The target is an SRPBCC family protein.

Target sequence: MSDPQVLVERRVAATPERVWQVLTDPEGAAGALRGVSGIEVLTPGPFGVGTRWRETRTSAWRSGGFGRSGGAGRGGKGGRGTTEEVYVTAYDPPHRFVAEADAPGVHYVAQFTVVPDLDDTAVLRVALTATATGGTSRLLARLFGHLGAGTAAAVQQDVADLAAAAERGAGRPG

Starting minibinder sequence: MSEEEREKRLRELKREYRIVTAMFKRDLLFMPYMSPGERKEVLRAYGDAFAELGELFIEHLKSQ

Nothing here comes from measurement; all structures and outcomes are computed predictions.

Problem: Before R26Y goes on the order sheet, does it hurt binding?

Solution: Yes, predicted binding suffers. The binder's Arg26, in helix 1, lies against target Tyr108 and hydrogen-bonds to it. Tyrosine instead meets target Glu84, Ala103 and Pro104, which apparently does not make up for losing Tyr108. The starting design remains the reference, the best design so far, on which each new one is built.

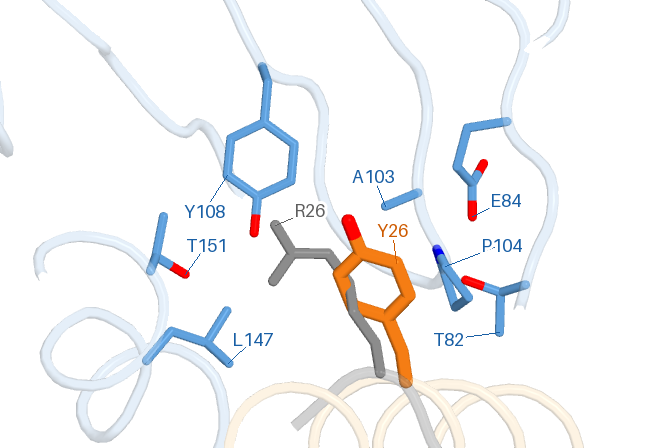
R26Y, with the old side chain gray, the new one orange and target residues blue, including Glu84, Pro104 and Tyr108. These views use one predicted model apiece and draw its polar contacts as dashes; the text follows the consensus of the predictions, so the two can differ.

Problem: Would E41K disrupt binding?

Solution: No, modelled binding looks undisturbed. Glutamate and lysine at this helix 2 position both just graze target His146, probably too little contact for the charge reversal to matter. The reference stays.

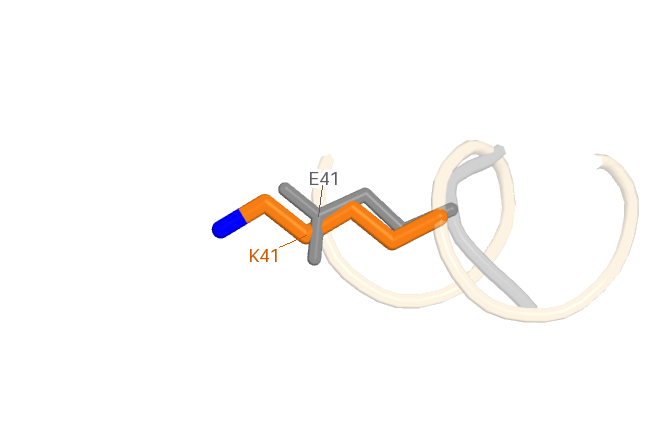
E41K, with no target residue near enough to draw.

Problem: Does E41R bind better or worse than the reference?

Solution: Neither; the prediction is about the same. Arginine reaches target His146, resting on it and forming a hydrogen bond that glutamate lacks. A bond at the rim may gain little over bonding to water. The substitution is not kept.

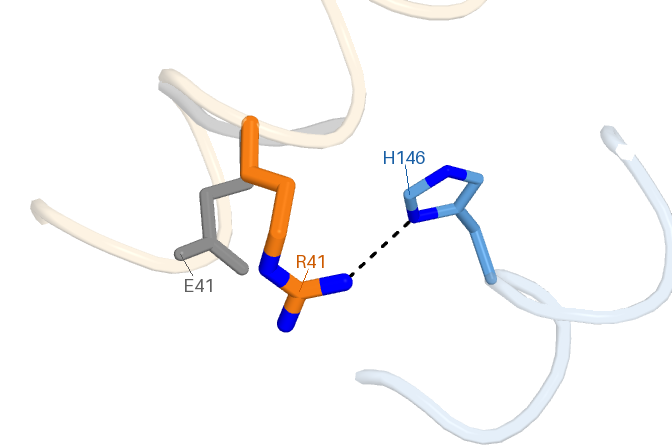
E41R beside target His146.

Problem: What is the predicted consequence of D27Q for binding?

Solution: Improvement. The binder's Asp27, in helix 1, hardly reaches target Leu147, whereas glutamine settles against it. A longer, uncharged side chain plausibly suits this hydrophobic neighbour better, even though binder Leu29 loses touch with target Thr82. This design becomes the reference.

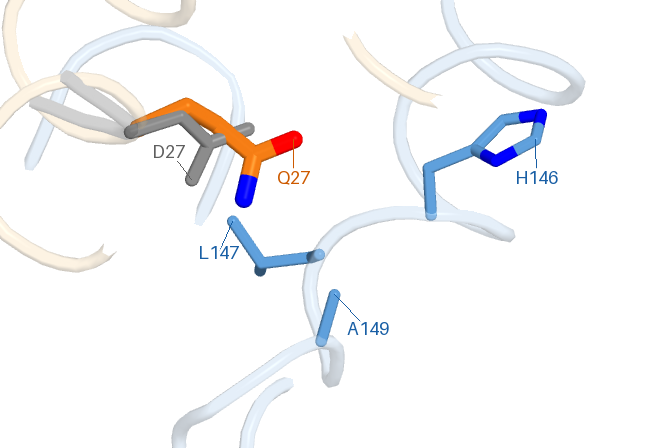
D27Q with target His146, Leu147 and Ala149.

Problem: How does predicted affinity change with K62R?

Solution: It holds steady. Near the end of the binder's helix 2, neither lysine nor arginine makes lasting contact with the target. Binder Arg26 picks up target Thr82 and Ala103 without evident benefit, and the reference is unchanged.

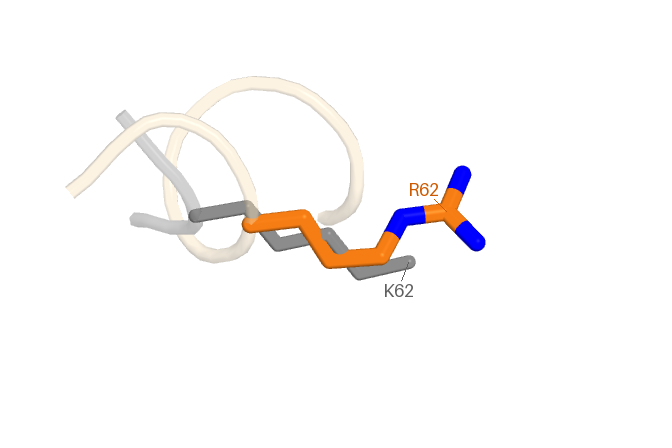
K62R, with no target residue within drawing range.

Problem: Briefly, what do L28W and E41S together do to binding?

Solution: They have essentially no predicted effect. In helix 1, binder Leu28 only brushes target Ser59 and Trp61, while tryptophan lies against target Trp61 and Arg62. Binder Ser41 adds a hydrogen bond to target His146. However, binder Ile19 loses target Pro104, so gains and losses may cancel. Neither substitution is kept.

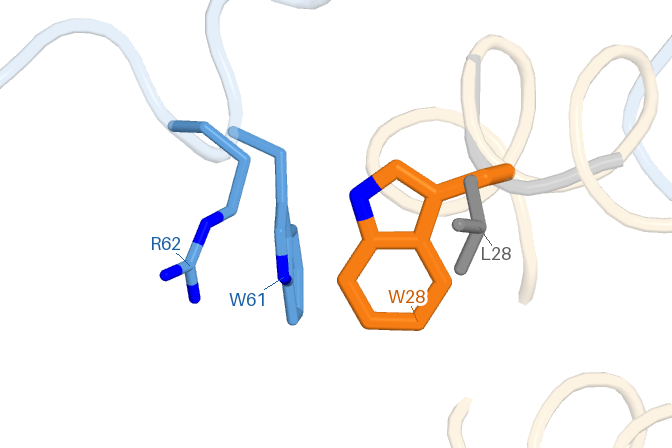
L28W with target Trp61 and Arg62.

Problem: Before we order Y33E with R39N, does the pair hurt binding?

Solution: Yes, computed binding suffers. The binder's Tyr33, at the end of helix 1, covers target Gly150, Ala153, Ala154 and Gln157; glutamate retains only Gln157, albeit with a hydrogen bond. In helix 2, asparagine gives up the contact of binder Arg39 with target Trp61. A ring probably suits the glycine and alanine surface better than a charge does, but either substitution could be responsible. Both are dropped.

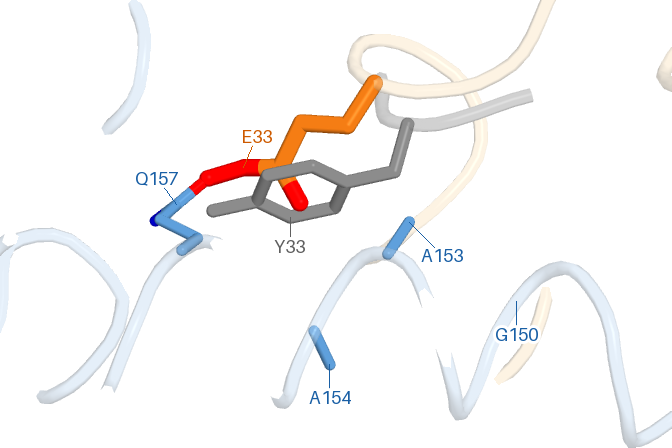
Y33E with target Gly150, Ala153, Ala154 and Gln157.

Problem: Would F30L with Y46F disrupt binding?

Solution: No, the pair enhances predicted binding. Binder Phe30, in helix 1, rests on target Ala154, while leucine only skims that residue and its neighbours. In helix 2, Phe46 keeps the tyrosine's contact with target Leu143 and adds Leu147. Binder Met23 also gains target Gly105 and Leu140. Shedding a hydroxyl beside leucines may help, as may less bulk at position 30, but the effects cannot be separated. Both substitutions enter the reference.

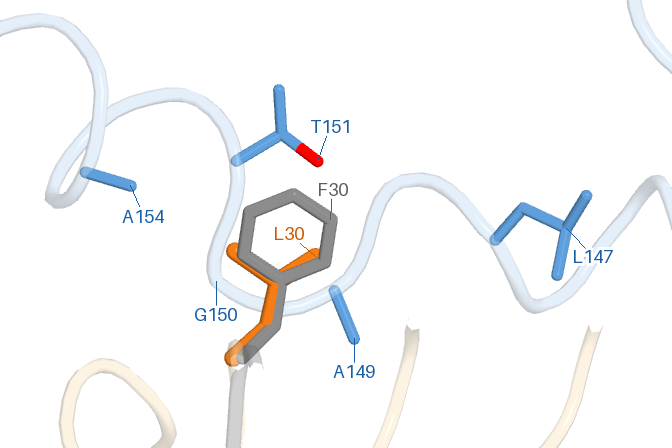
F30L with target Leu147, Ala149, Gly150, Thr151 and Ala154.

Problem: Does a design with M31E and A49L bind better or worse than the reference?

Solution: Worse; predicted binding drops. Binder Met31, in helix 1, leans on target Trp61, which glutamate scarcely contacts. In helix 2, Leu49 meets the same target residues as alanine, Leu139 and Leu143. The cost may come from lost nonpolar contact, from bulk that finds no new partner, or from both. The reference stands.

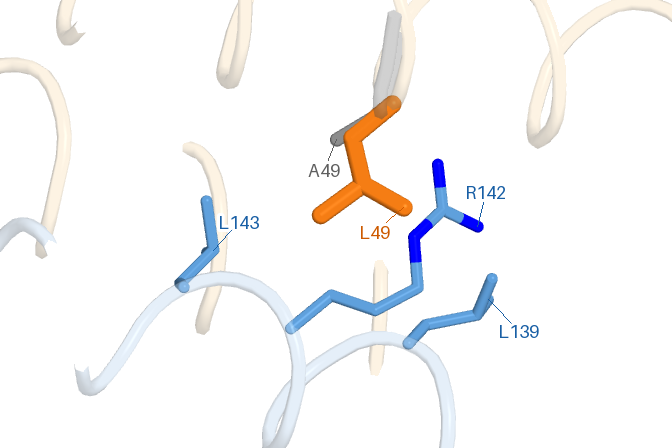
A49L with target Leu139, Arg142 and Leu143.

Problem: What verdict describes the expected effect of A22K with L30A on binding?

Solution: Decline. Lysine at binder position 22, in helix 1, still touches target Pro104 but brings a charge to that nonpolar ring. Binder Ala30 exchanges leucine's broad, light contact for target Gly150 alone. Meanwhile binder Tyr33 loses Gly150, and binder Met23 trades target Gly105 and Leu140 for Pro104. The helix may sit less well, though neither substitution can be singled out. Neither is kept.

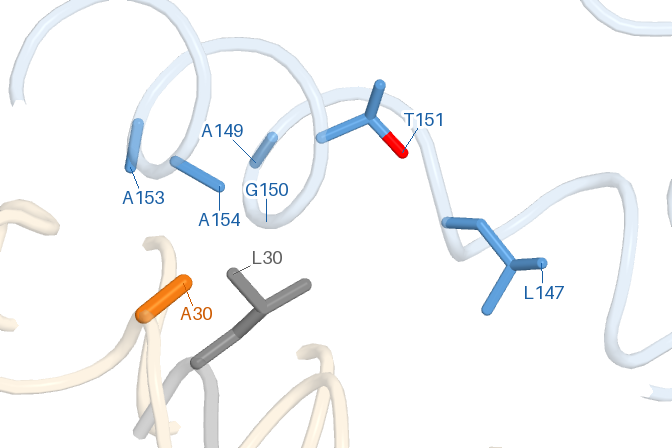
L30A with target residues including Leu147, Gly150 and Ala154.

Problem: What change in predicted affinity follows from A22Q with F46R?

Solution: It falls steeply. Binder Gln22 preserves the contact with target Pro104. Binder Phe46, however, sits against target Leu143 and Leu147, and arginine manages only a faint touch on Leu143. Binder Met23 and Gln27 also lose Leu147, and binder Ala49 loses Leu143. A charge unsettling this hydrophobic cluster is a likely explanation, although A22Q may contribute. The reference stays.

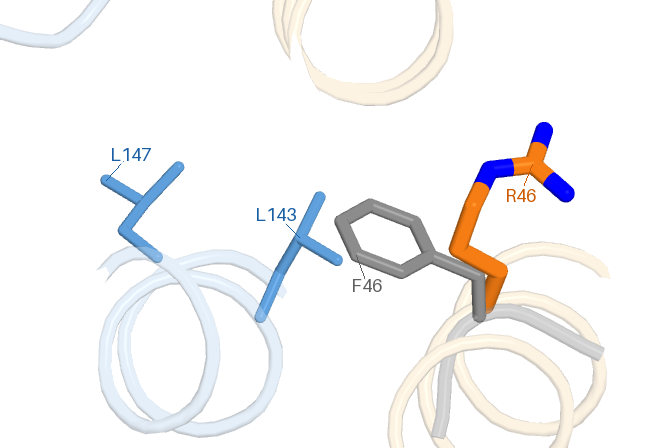
F46R with target Leu143 and Leu147.

Problem: Before V20A is ordered, should we expect it to hurt binding?

Solution: No, it is actually predicted to help. Binder Val20, in helix 1, presses on target Leu143, while alanine only grazes Leu140 and Leu143. Nearby, binder Arg15 gains a hydrogen bond to the backbone of target Gly134, and binder Glu16 settles against target Ser137 and Leu140, although binder Met23 loses Leu140. The smaller side chain may let this part of the helix approach more closely. This design becomes the reference.

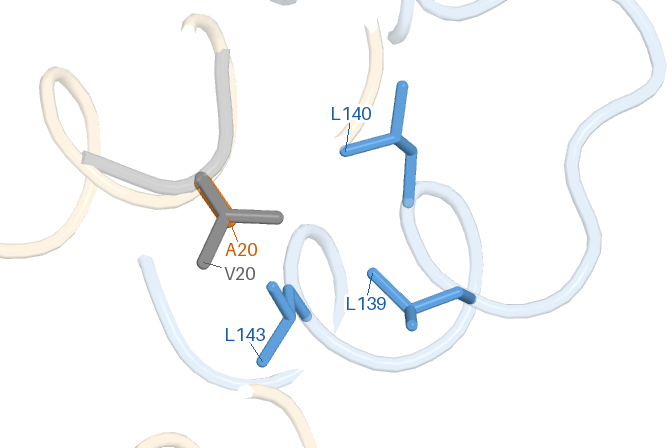
V20A with target Leu139, Leu140 and Leu143.

Problem: Would F46K with E52R disrupt binding?

Solution: Yes, modelled binding is severely disrupted. Lysine keeps little of the contact between binder Phe46 and target Leu143. Further along helix 2, Arg52 still lies on target Leu139 but forfeits the glutamate's salt bridge to target Arg142. One positive charge now faces leucine and another sits near arginine, and either could plausibly be costly. Both substitutions are dropped.

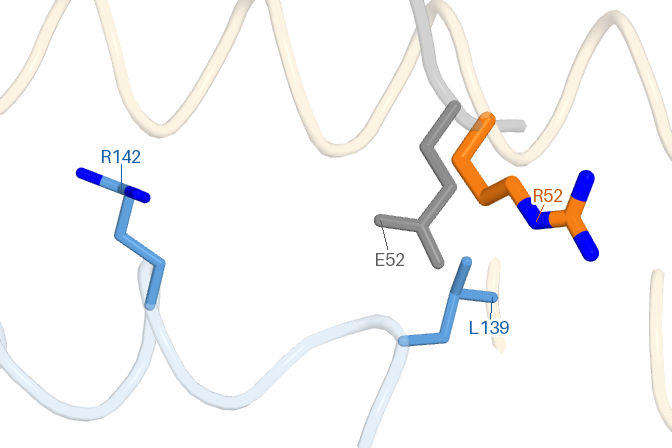
E52R with target Leu139 and Arg142.

Problem: Is E41D better or worse for binding than the reference?

Solution: Neither; computed binding is about the same. Like glutamate, the shorter aspartate only brushes target His146, consistent with a tolerant position at the rim. The reference keeps Glu41.

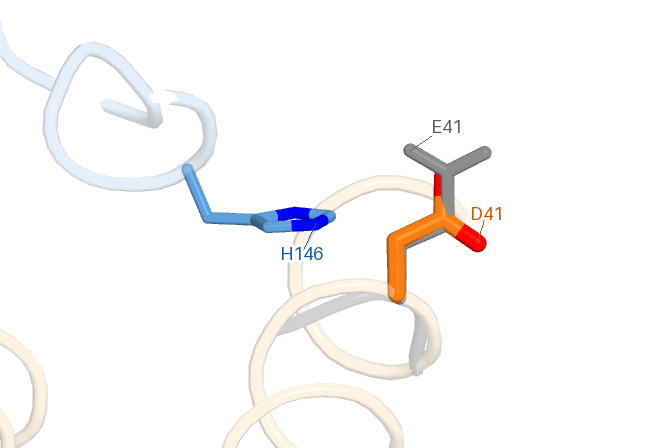
E41D beside target His146.

Problem: What effect is M34W predicted to have on binding?

Solution: None. In the loop between the binder's helices, methionine and tryptophan both rest on target Ala149, so the large ring finds no additional partner. The hydrogen bond from binder Gln27 shifts along the target backbone, from His146 to Leu147. The substitution is not carried forward.

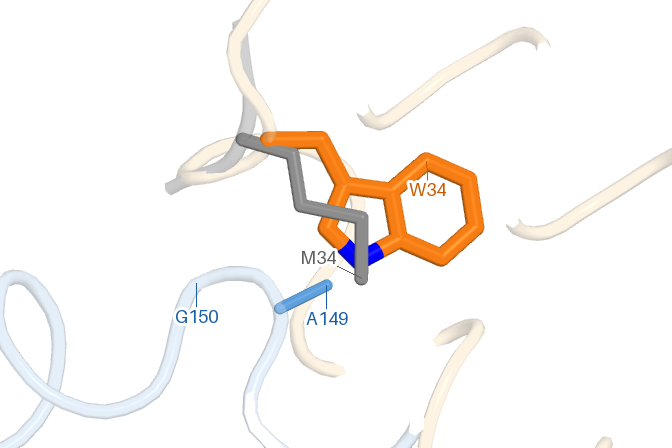
M34W with target Ala149 and Gly150.

Problem: Briefly, what do Q27P and L30I together do to binding?

Solution: They greatly impair it in the prediction. In the reference, binder Gln27 touches target Leu147 and hydrogen-bonds to the backbone of His146, while binder Leu30 skims the surface around target Gly150. The new design cannot be placed reliably on the target, so its contacts offer no explanation. Proline lacks the backbone NH that a helix needs and may distort helix 1, though branched isoleucine could also fit poorly. The reference stands.

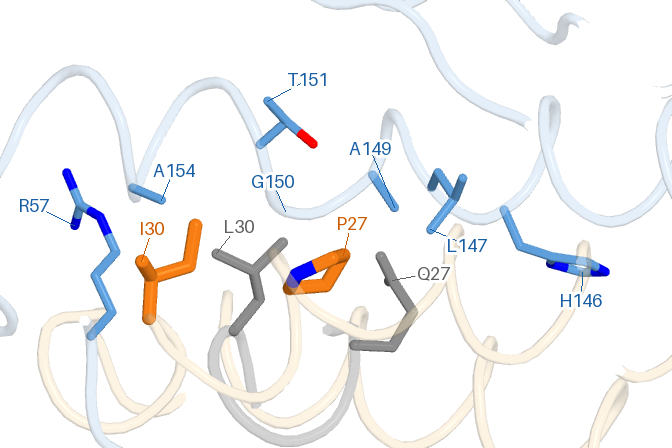
Q27P and L30I with target residues including His146, Leu147, Gly150 and Ala154.

The best design overall carries V20A, D27Q, F30L and Y46F. It is predicted to bind far better than the starting design, and its interface is modelled with confidence.

Final sequence: MSEEEREKRLRELKREYRIATAMFKRQLLLMPYMSPGERKEVLRAFGDAFAELGELFIEHLKSQ

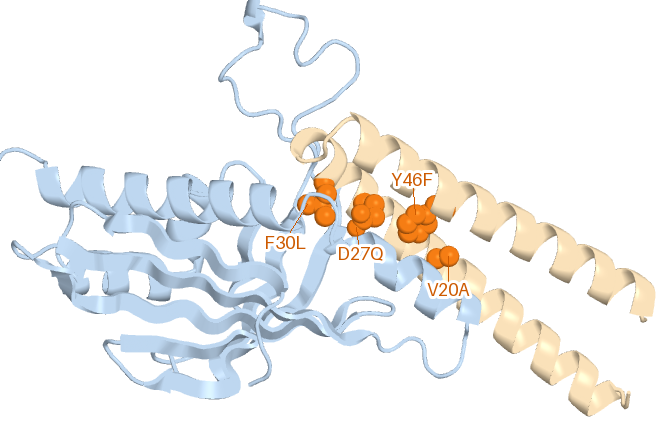
The whole final complex, with the target pale blue, the binder pale orange and side chains that differ from the start as orange spheres.

The predictions favor a binder that covers target Leu139, Leu140, Leu143 and Leu147 with nonpolar side chains, here Ile19, Met23, Phe46, Ala49 and Leu53. Bigger is not always better: they prefer alanine to valine at binder position 20, and Leu30 with Phe46 to the original pair. At position 27 they prefer neutral glutamine to aspartate, and it reaches both target Leu147 and the backbone of His146.

Around this core, the favored design sets small Ala22 against target Pro104, Leu29 against target Arg57, Thr58 and Ser59, and the ring of Tyr33 over target Gly150, Ala153 and Ala154. Its salt bridges join binder Arg26 to target Glu84 and binder Glu52 to target Arg142. The substitutions tried at binder positions 28, 34, 41 and 62 make little predicted difference.

The predictions disfavor tyrosine at binder position 26. The largest losses accompany a positive charge at 46 or 52, or proline at 27 with isoleucine at 30. Plain losses accompany glutamate at 31 or 33, and lysine at 22 with alanine at 30. Apart from position 26, these warnings come from paired substitutions, so the share of each remains uncertain.